# Side-chain replacements in an antibody Fv against a Rothia DUF2218 protein

A surface crowded with charges poses a chemical problem, because a binder must compensate for the water it strips from each charged group. The site studied here, on a DUF2218 domain-containing protein from Rothia, was such a surface: largely helical, with arginines, lysines and histidines interspersed among acidic residues. All structures and binding outcomes below were predicted by computation, and none was measured in an experiment.

Target sequence: MTETPQENTAVPAENQPAENYPAAESLPVRQRAVVATDRPARYIKQLGSHMGRKLGTAELPDGIRLTFNRDGIFRGYGDLRETDGALVMEVRAESDEQAAHLADVLDRHLVRFGERDELTVNFEAVPAS

Starting Fv: VH: QVQLVQSGAEVKKPGASVKVSCKAFGYTFTDYYIHWVRQAPGQGLEWVGWIDADDGDTNYAQKFQGRVTMTRDTSISTAYMELSRLRSDDTAVYYCARAPIERDAFDIWGQGTMVTVSS VL: DIQMTQSPSSVSASVGDRVTIACRASESKVTSVNWYQQRPGKAPQLLIYATSFLQSGVPSRFSGSGSGTDFTLTINSLQPEDFATYYCQQTYSLPITFGGGTKLEIK

The two are predicted to dock like this:
């Protein structure tokens, strides 16, 4: 589908207008969690809708990318992807500490939506390739 | 300047209700959670609950379920906490604080509202 | 509910001293904490978020760290304005809970 670009010509200053963010592959730290669920698409939709009201979002071929950019401070990305029988969450950041923080944010929000499913979330470092 | 400004002190009798307001300045009100925290005289901090200023969704600590109602009016960038069936151990300073979803930390606090419940 | 246990409950120290305040989470799923300073008669102020990140405008003499369920706030070269009560906080599970506080008195 080919759509026209966003027609909104103003970006609210208090929402910290988008800048050119680092390419995701240029961020040195990655952590990933593979969350077993029979509802990965539902959780991606729920997390994307809830967090996307407050963060930048972009589509990925198999999910969405959240851009952690509030207050004009870029902190990293959180990618939510559907895989057979799983929700894959991956954070990318400049430092181990920031990546762990973003991972914790995704963990807490997923747990809130998936409370009755008793989801297990374990983020692990992904080696640089 | 980013700040939260709360309504003035209240003196109430047991059984009454109190409604505290928290007005936001200098930032986009609907982008943040507003949390409410209370502090009894000489005591520590106790979380009451939060409201998502955007959609009005709330979560209350179990201790306050059935007695607290959190609301907001986005047209005036104001959050409210109402506590009903007051009793003497509800005497405390009540704070509002904002939290960005991605930091989960209370980075701006209101000045506090003293609520005194006495017969 | 997750309990956050702070120690000591109070400490007296001299200007220039190094002070360490401890906070222990009751559950291992708490992997990070926030730290707040509350001066007498004032609202709390955020010092440190996500265990080790210094909030904007906070002096660099403050730092935080953690290992397992044990978290610490360290103040290097204590200043007279650091007279306050300090609270740790977990936000992993609702209800959000705070430590009981550590009152720092300057000799």
């Amino acid at each position: 589908m080919t759509e026209t670009p966003q027609e909104n010509t103003a970006v609210p200053a208090e929402n910290q207008p988008a800048e050119n963010y680092p390419a995701a592959e240029s961020l040195p730290v990655r952590q990933r969690a593979v969350v077993a669920t029979d509802r990965p698409a539902r959780y991606i939709k729920q997390l994307g809708s809830h967090m996307g009201r407050k963060l930048g979002t972009a589509e990925l071929p198999d999910g969405i990318r959240l851009t952690f950019n509030r207050d004009g401070i870029f902190r990293g990305y959180g990618d939510l992807r559907e895989t057979d029988g799983a929700l894959v969450m991956e954070v990318r950041a400049e430092s181990d500490e920031q990546a762990a923080h973003l991972a914790d944010v995704l963990d807490r929000h997923l747990v809130r939506f998936g409370e009755r499913d008793e989801l297990t979330v374990n983020f692990e470092a992904v080696p640089a390739s | 300047q980013v700040q939260l400004v709360q309504s003035g002190a209240e003196v109430k009798k047991p059984g009454a209700s109190v409604k505290v307001s928290c007005k936001a300045f200098g930032y986009t009100f609907t982008d943040y959670y507003i949390h409410w925290v209370r502090q009894a005289p000489g005591q520590g901090l106790e979380w009451v609950g939060w409201i998502d200023a955007d959609d009005g969704d709330t979560n209350y600590a179990q201790k306050f379920q059935g007695r607290v109602t959190m609301t907001r009016d986005t047209s005036i960038s104001t959050a409210y906490m109402e506590l009903s069936r007051l009793r003497s151990d509800d005497t405390a300073v009540y704070y509002c604080a904002r939290a960005p979803i991605e930091r989960d930390a209370f980075d701006i606090w209101g000045q506090g509202t003293m609520v005194t419940v006495s017969s | 509910d997750i309990q956050m246990t702070q120690s000591p409950s109070s400490v007296s120290a001299s200007v220039g001293d190094r002070v360490t305040i401890a906070c222990r989470a009751s559950e291992s799923k708490v992997t990070s904490v926030n730290w707040y300073q509350q001066r007498p008669g004032k609202a709390p102020q955020l010092l440190i978020y996500a265990t080790s990140f210094l909030q904007s405008g906070v002096p660099s003499r403050f730092s935080g760290s953690g290992s397992g369920t044990d978290f610490t706030l360290t103040i290097n070269s204590l200043q007279p304005e650091d007279f306050a009560t300090y609270y740790c906080q977990q936000t992993y599970s609702l209800p959000i809970t705070f430590g009981g506080g550590t009152k720092l008195e300057i000799k």

Residues were numbered sequentially along each chain, without an antibody numbering scheme, and binder residues were labelled heavy or light. Each candidate was made from and compared with the reference, meaning the best design up to that point. The starting Fv was the first reference.

## Heavy Y32R

Heavy Y32, in CDR-H1, lay against target R70 and hydrogen-bonded to target D71. Under Y32R, predicted affinity fell sharply. The complex could not be modelled reliably, but a positive charge beside target R70 was a plausible source of repulsion.

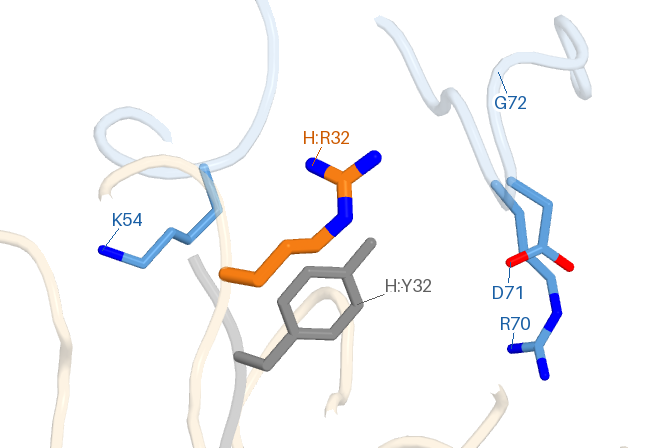
Heavy Y32R is shown with the old side chain in gray, the new one in orange, and target K54, R70, D71 and G72 in blue. Only one of the repeated predictions is pictured each time, with dashes for its possible hydrogen bonds; some don't hold up in repeat predictions, and the text doesn't count them.

## Heavy D31E

Heavy D31, also in CDR-H1, made a backbone hydrogen bond to target R70. What D31E did to computed binding was leave it about the same. The glutamate kept that bond and added a salt bridge to the same arginine, perhaps too exposed to water to contribute much. The replacement was not retained.

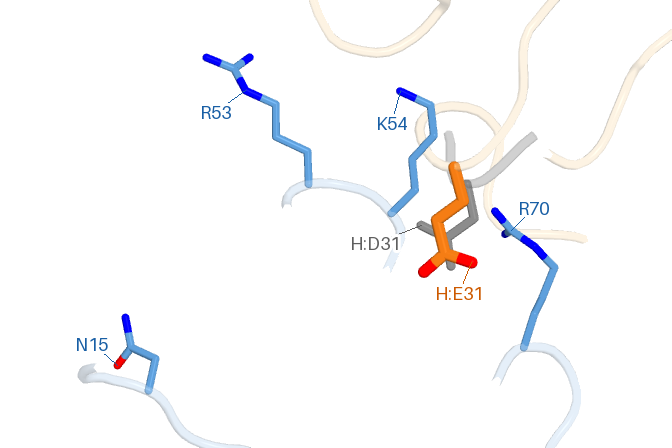
Heavy D31E is shown with target N15, R53, K54 and R70.

## Light Y92L

Light Y92, in CDR-L3, hydrogen-bonded to target D107 and rested against target D107 and R108. Y92L was predicted to be a major setback. No dependable binding geometry emerged; leucine presumably could substitute for neither the hydroxyl nor the flat ring.

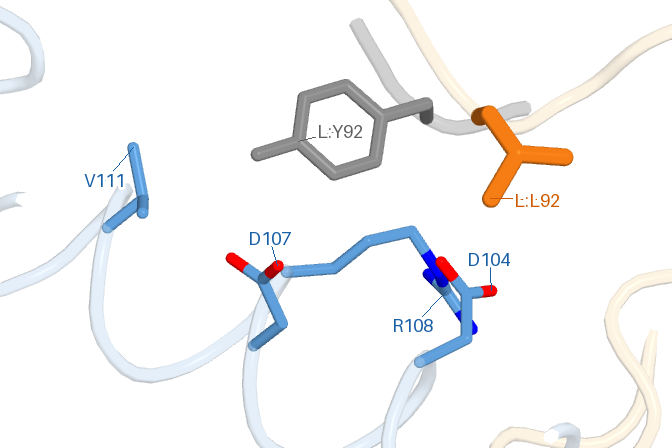
Light Y92L is shown with target D104, D107, R108 and V111.

## Heavy T28N

Heavy T28, in CDR-H1, had no persistent contact with the target. Under T28N, modelled affinity held steady, and the reference stood. The asparagine only grazed target M1, consistent with a peripheral position, while heavy R103 gained packing against target R75.

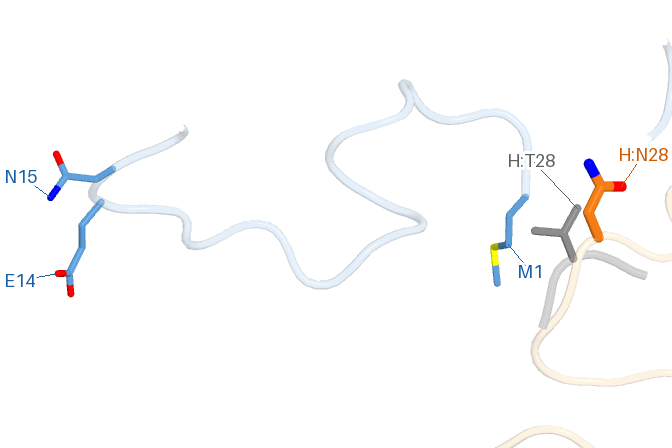
Heavy T28N is shown with target M1, E14 and N15.

## Heavy Y32K

Lysine next replaced the CDR-H1 tyrosine that contacted target R70 and D71. The predicted effect of Y32K was to weaken binding. Placement of the Fv was uncertain. The penalty was smaller than with arginine, but both results suggested that a cation was a poor exchange for a ring beside target R70.

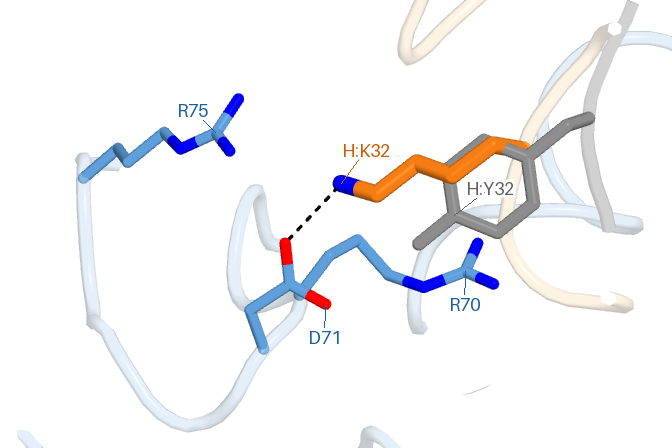
Heavy Y32K is shown with target R70, D71 and R75.

## Heavy E102I

Heavy E102, in CDR-H3, formed salt bridges with target R70 and R75, packed against target F68 and R70, and made a backbone hydrogen bond to target H101. E102I was likely a severe setback, according to the calculation. It yielded no trustworthy complex, probably because isoleucine left the arginines without their countercharge.

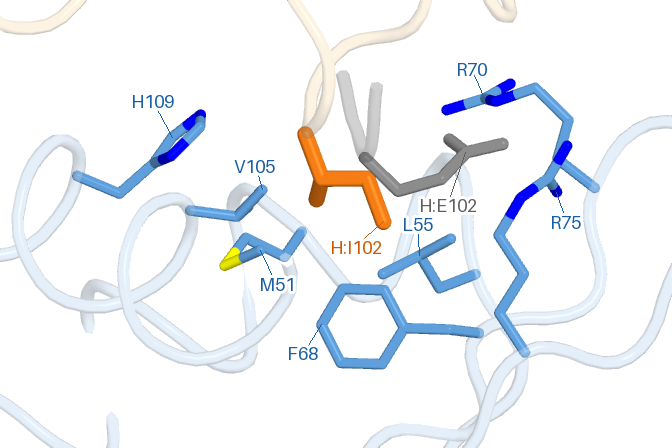
Heavy E102I is superimposed on the reference pose, with target M51, L55, F68, R70, R75, V105 and H109.

## Heavy Y33A

Heavy Y33, in CDR-H1, hydrogen-bonded to target H50. Under Y33A, expected affinity dropped steeply, and the binding mode became unclear. Alanine could not make that bond, but so small a side chain may also have left the neighbouring loops poorly supported. The cause remained unresolved.

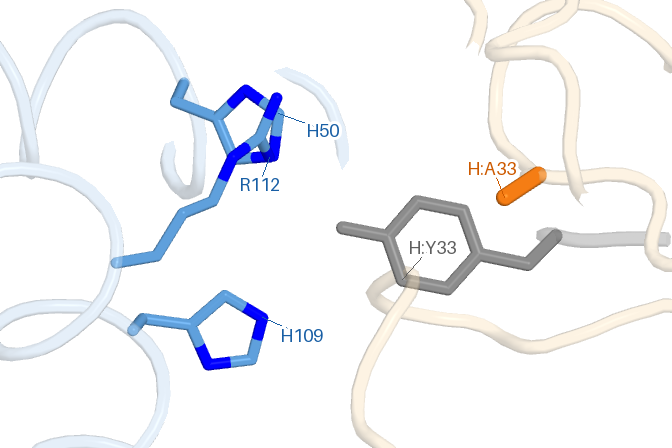
Heavy Y33A is shown with target H50, H109 and R112.

## Heavy E102L

Leucine took the place of the CDR-H3 glutamate that paired with target R70 and R75. What E102L did to predicted binding was weaken it greatly. Again the Fv could not be placed with confidence. The agreement between two differently branched hydrocarbons suggested that nonpolar packing could not stand in for the carboxylate.

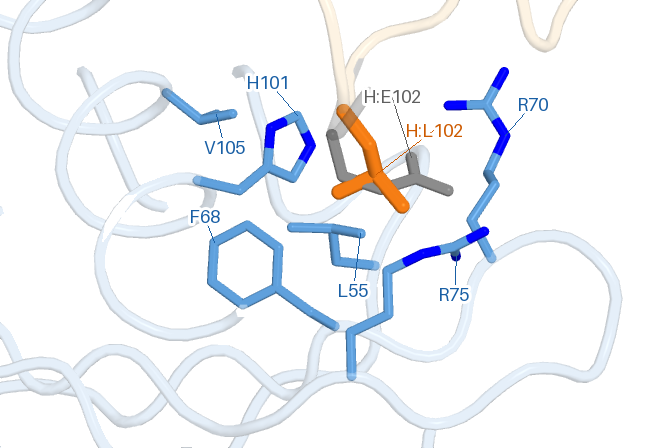
Heavy E102L is shown with target L55, F68, R70, R75, H101 and V105.

## Light T91V

Light T91, in CDR-L3, made only glancing contact with target R108 and R112. T91V was predicted to be an improvement, and this candidate became the reference. Valine packed against target R108 and made a backbone hydrogen bond to target R112, although heavy Y32 lost its bond to target D71. Exchanging a hydroxyl for a methyl group at nearly constant size probably suited the aliphatic stem of the arginine.

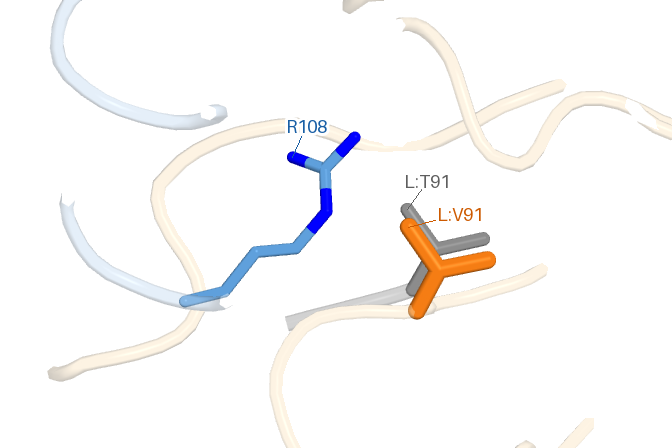
Light T91V is shown with target R108.

## Light S52V

Light S52, in CDR-L2, had no stable partner on the target. Under S52V, computed affinity rose, and the replacement was carried forward with light T91V. Valine settled against target E97, and light F53 regained the packing on target H101 seen in the starting design. Extra nonpolar surface against the glutamate's methylene groups may have seated this loop better on the helix.

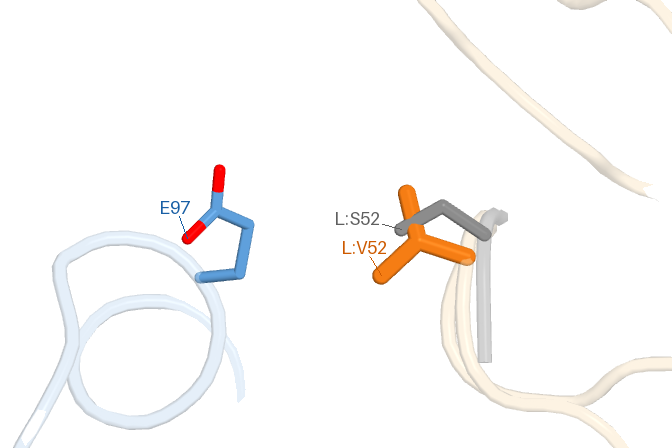
Light S52V is shown with target E97.

## Light I96M

Light I96, in CDR-L3, also lacked a lasting target contact. The modelled effect of I96M was to strengthen binding, making light T91V/S52V/I96M the reference. Methionine merely brushed target R112. Elsewhere, light S32 gained a hydrogen bond to target D104, while packing was lost between heavy Y32 and target R70 and between heavy I101 and target M51. These contacts did not clearly explain the gain, which may have reflected a shift in how the Fv sat.

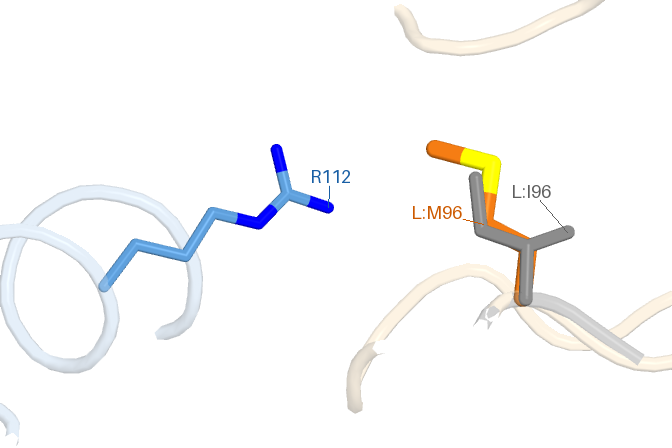
Light I96M is shown with target R112.

## Heavy D104E

In this reference, heavy D104 of CDR-H3 lay against target R108 and formed salt bridges with target R108 and R112. D104E was predicted to make little difference and was not kept. Glutamate preserved both bridges but not the packing, and light K29 lost its salt bridge to target D107 and its hydrogen bond to the backbone of target V121. Conserving the charge apparently made the extra length tolerable.

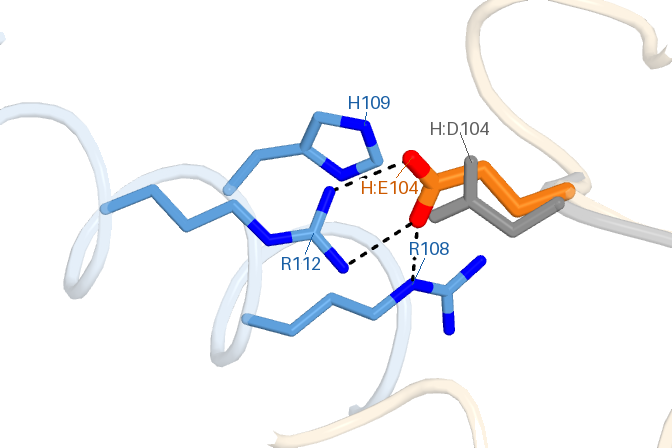
Heavy D104E is shown with target R108, H109 and R112.

## Heavy P100L

Heavy P100, in CDR-H3, rested against target R70. Under P100L, predicted affinity fell markedly. Leucine still touched that arginine, but surrounding contacts rearranged: heavy D31 switched its salt bridge from target K54 to R70, heavy T30 and Y33 engaged target K54, and heavy I101 and E102 lost packing on target H50 and M51, respectively. The rigid proline had probably maintained a favorable loop shape.

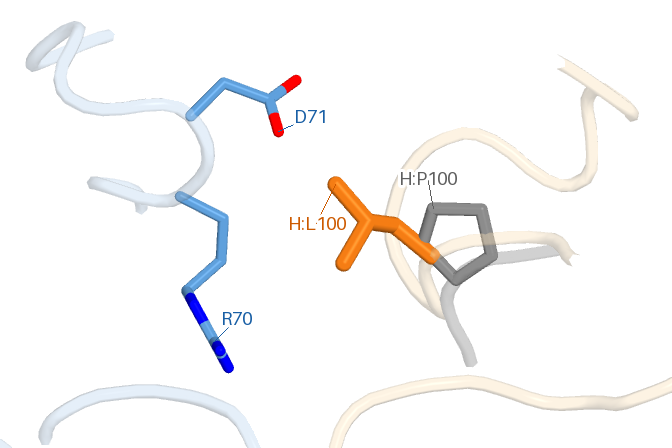
Heavy P100L is shown with target R70 and D71.

## Heavy Y33T

Heavy Y33 still hydrogen-bonded to target H50 in the reference. Y33T left computed binding essentially as it was, and it was not adopted. Threonine made no sustained target contact, so the bond appeared dispensable here. A branched side chain may have supplied support that alanine could not, although the intervening light-chain replacements could also have accounted for the difference.

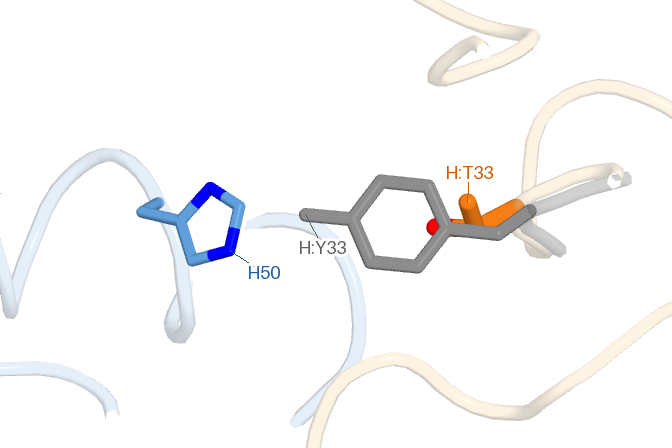
Heavy Y33T is shown with target H50.

## Light Y92N

Asparagine replaced the CDR-L3 tyrosine that bonded to target D107 and lay across target D107 and R108. Y92N was likely a setback for modelled binding. The asparagine and light T31 both formed hydrogen bonds to target D104, while light K29 lost its links to target D107 and V121. Together with the larger penalty for leucine, this suggested that polarity replaced only part of what tyrosine provided.

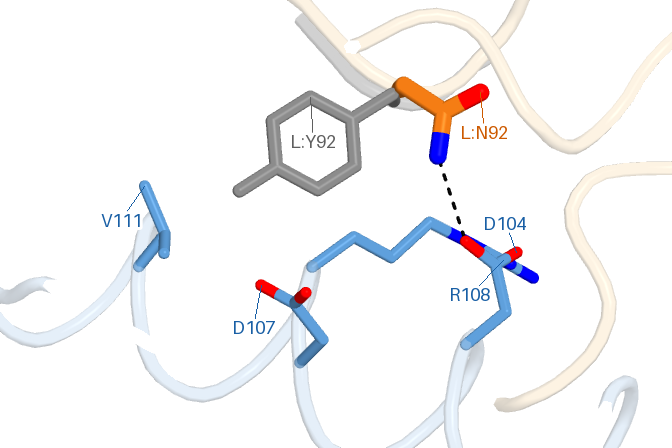
Light Y92N is shown with target D104, D107, R108 and V111.

## Heavy D104Q

Glutamine replaced the CDR-H3 aspartate that paired with target R108 and R112. Under D104Q, expected affinity went down sharply, and no reliable arrangement of the complex was obtained. Because the similarly sized glutamate had been tolerated, loss of the negative charge was the most likely cause.

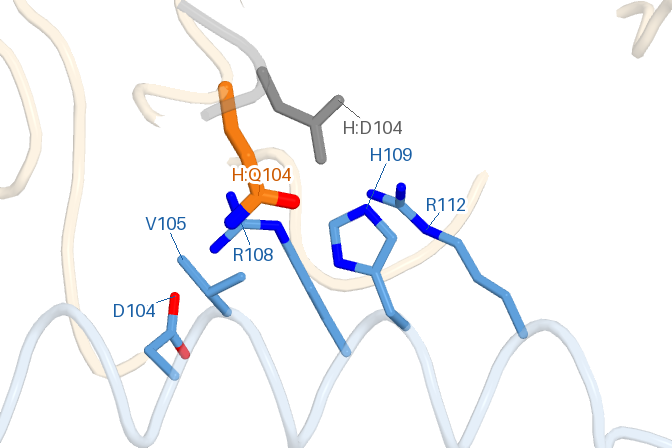
Heavy D104Q is superimposed on the reference pose, with target D104, V105, R108, H109 and R112.

## Heavy P100R

Arginine replaced the CDR-H3 proline that touched target R70. What P100R did to predicted binding was weaken it severely. The new side chain formed a salt bridge with target D71 but packed against the like-charged target R70. Among other shifts, heavy I101 lost its packing on target H50 and its backbone hydrogen bond to target H109. Since neutral leucine had also fared very poorly, altered loop shape was the simplest shared explanation, with repulsion a possible addition.

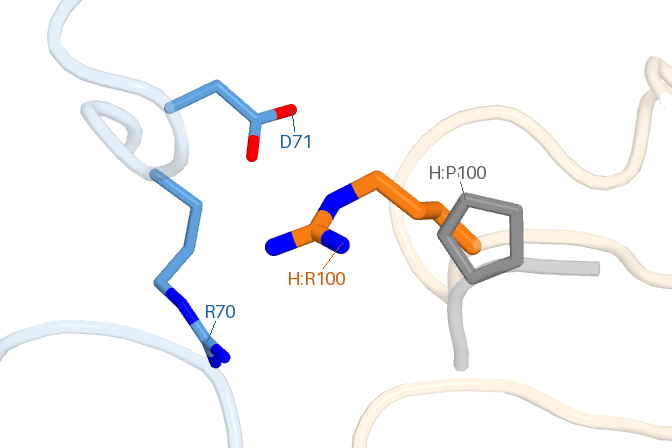
Heavy P100R is shown with target R70 and D71.

## Light T91V/S52V/I96M

The best design carried these three light-chain replacements and an unchanged heavy chain. It was predicted to bind far better than the starting Fv, and its interface was modelled with confidence.

Final Fv: VH: QVQLVQSGAEVKKPGASVKVSCKAFGYTFTDYYIHWVRQAPGQGLEWVGWIDADDGDTNYAQKFQGRVTMTRDTSISTAYMELSRLRSDDTAVYYCARAPIERDAFDIWGQGTMVTVSS VL: DIQMTQSPSSVSASVGDRVTIACRASESKVTSVNWYQQRPGKAPQLLIYATVFLQSGVPSRFSGSGSGTDFTLTINSLQPEDFATYYCQQVYSLPMTFGGGTKLEIK

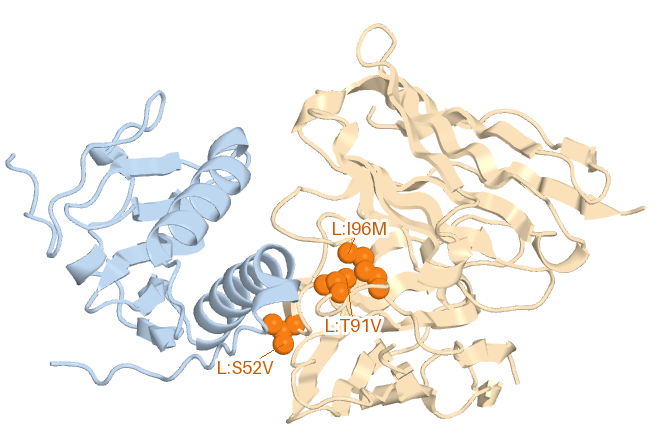
The whole final complex is shown with the target in pale blue, the binder in pale orange, and the side chains that differ from the start as orange spheres.

## What the predictions favored at this site

The predictions favored an acidic CDR-H3 facing the target's arginines: glutamate at heavy 102 for target R70, and aspartate or glutamate at heavy 104 for target R108 and R112. Proline was preferred at heavy 100, probably for loop shape. Heavy D31, D52 and D54 supplied further countercharges to target K54 and R53, although their removal was not tested.

On the light chain, the predictions favored tyrosine at 92, combining a ring and a hydroxyl against target D107 and R108. They also favored valine over small polar residues at light 91 and 52, beside target R108 and E97, and methionine at light 96. Even this charged surface thus appeared to reward modest nonpolar packing.

Heavy T28N, D31E and Y33T offered no predicted advantage, and an added salt bridge did not guarantee a gain. The changes to avoid, on these predictions, were neutralizing heavy 102 or 104, replacing heavy P100 or light Y92, placing a cation at heavy 32, and cutting heavy 33 back to alanine.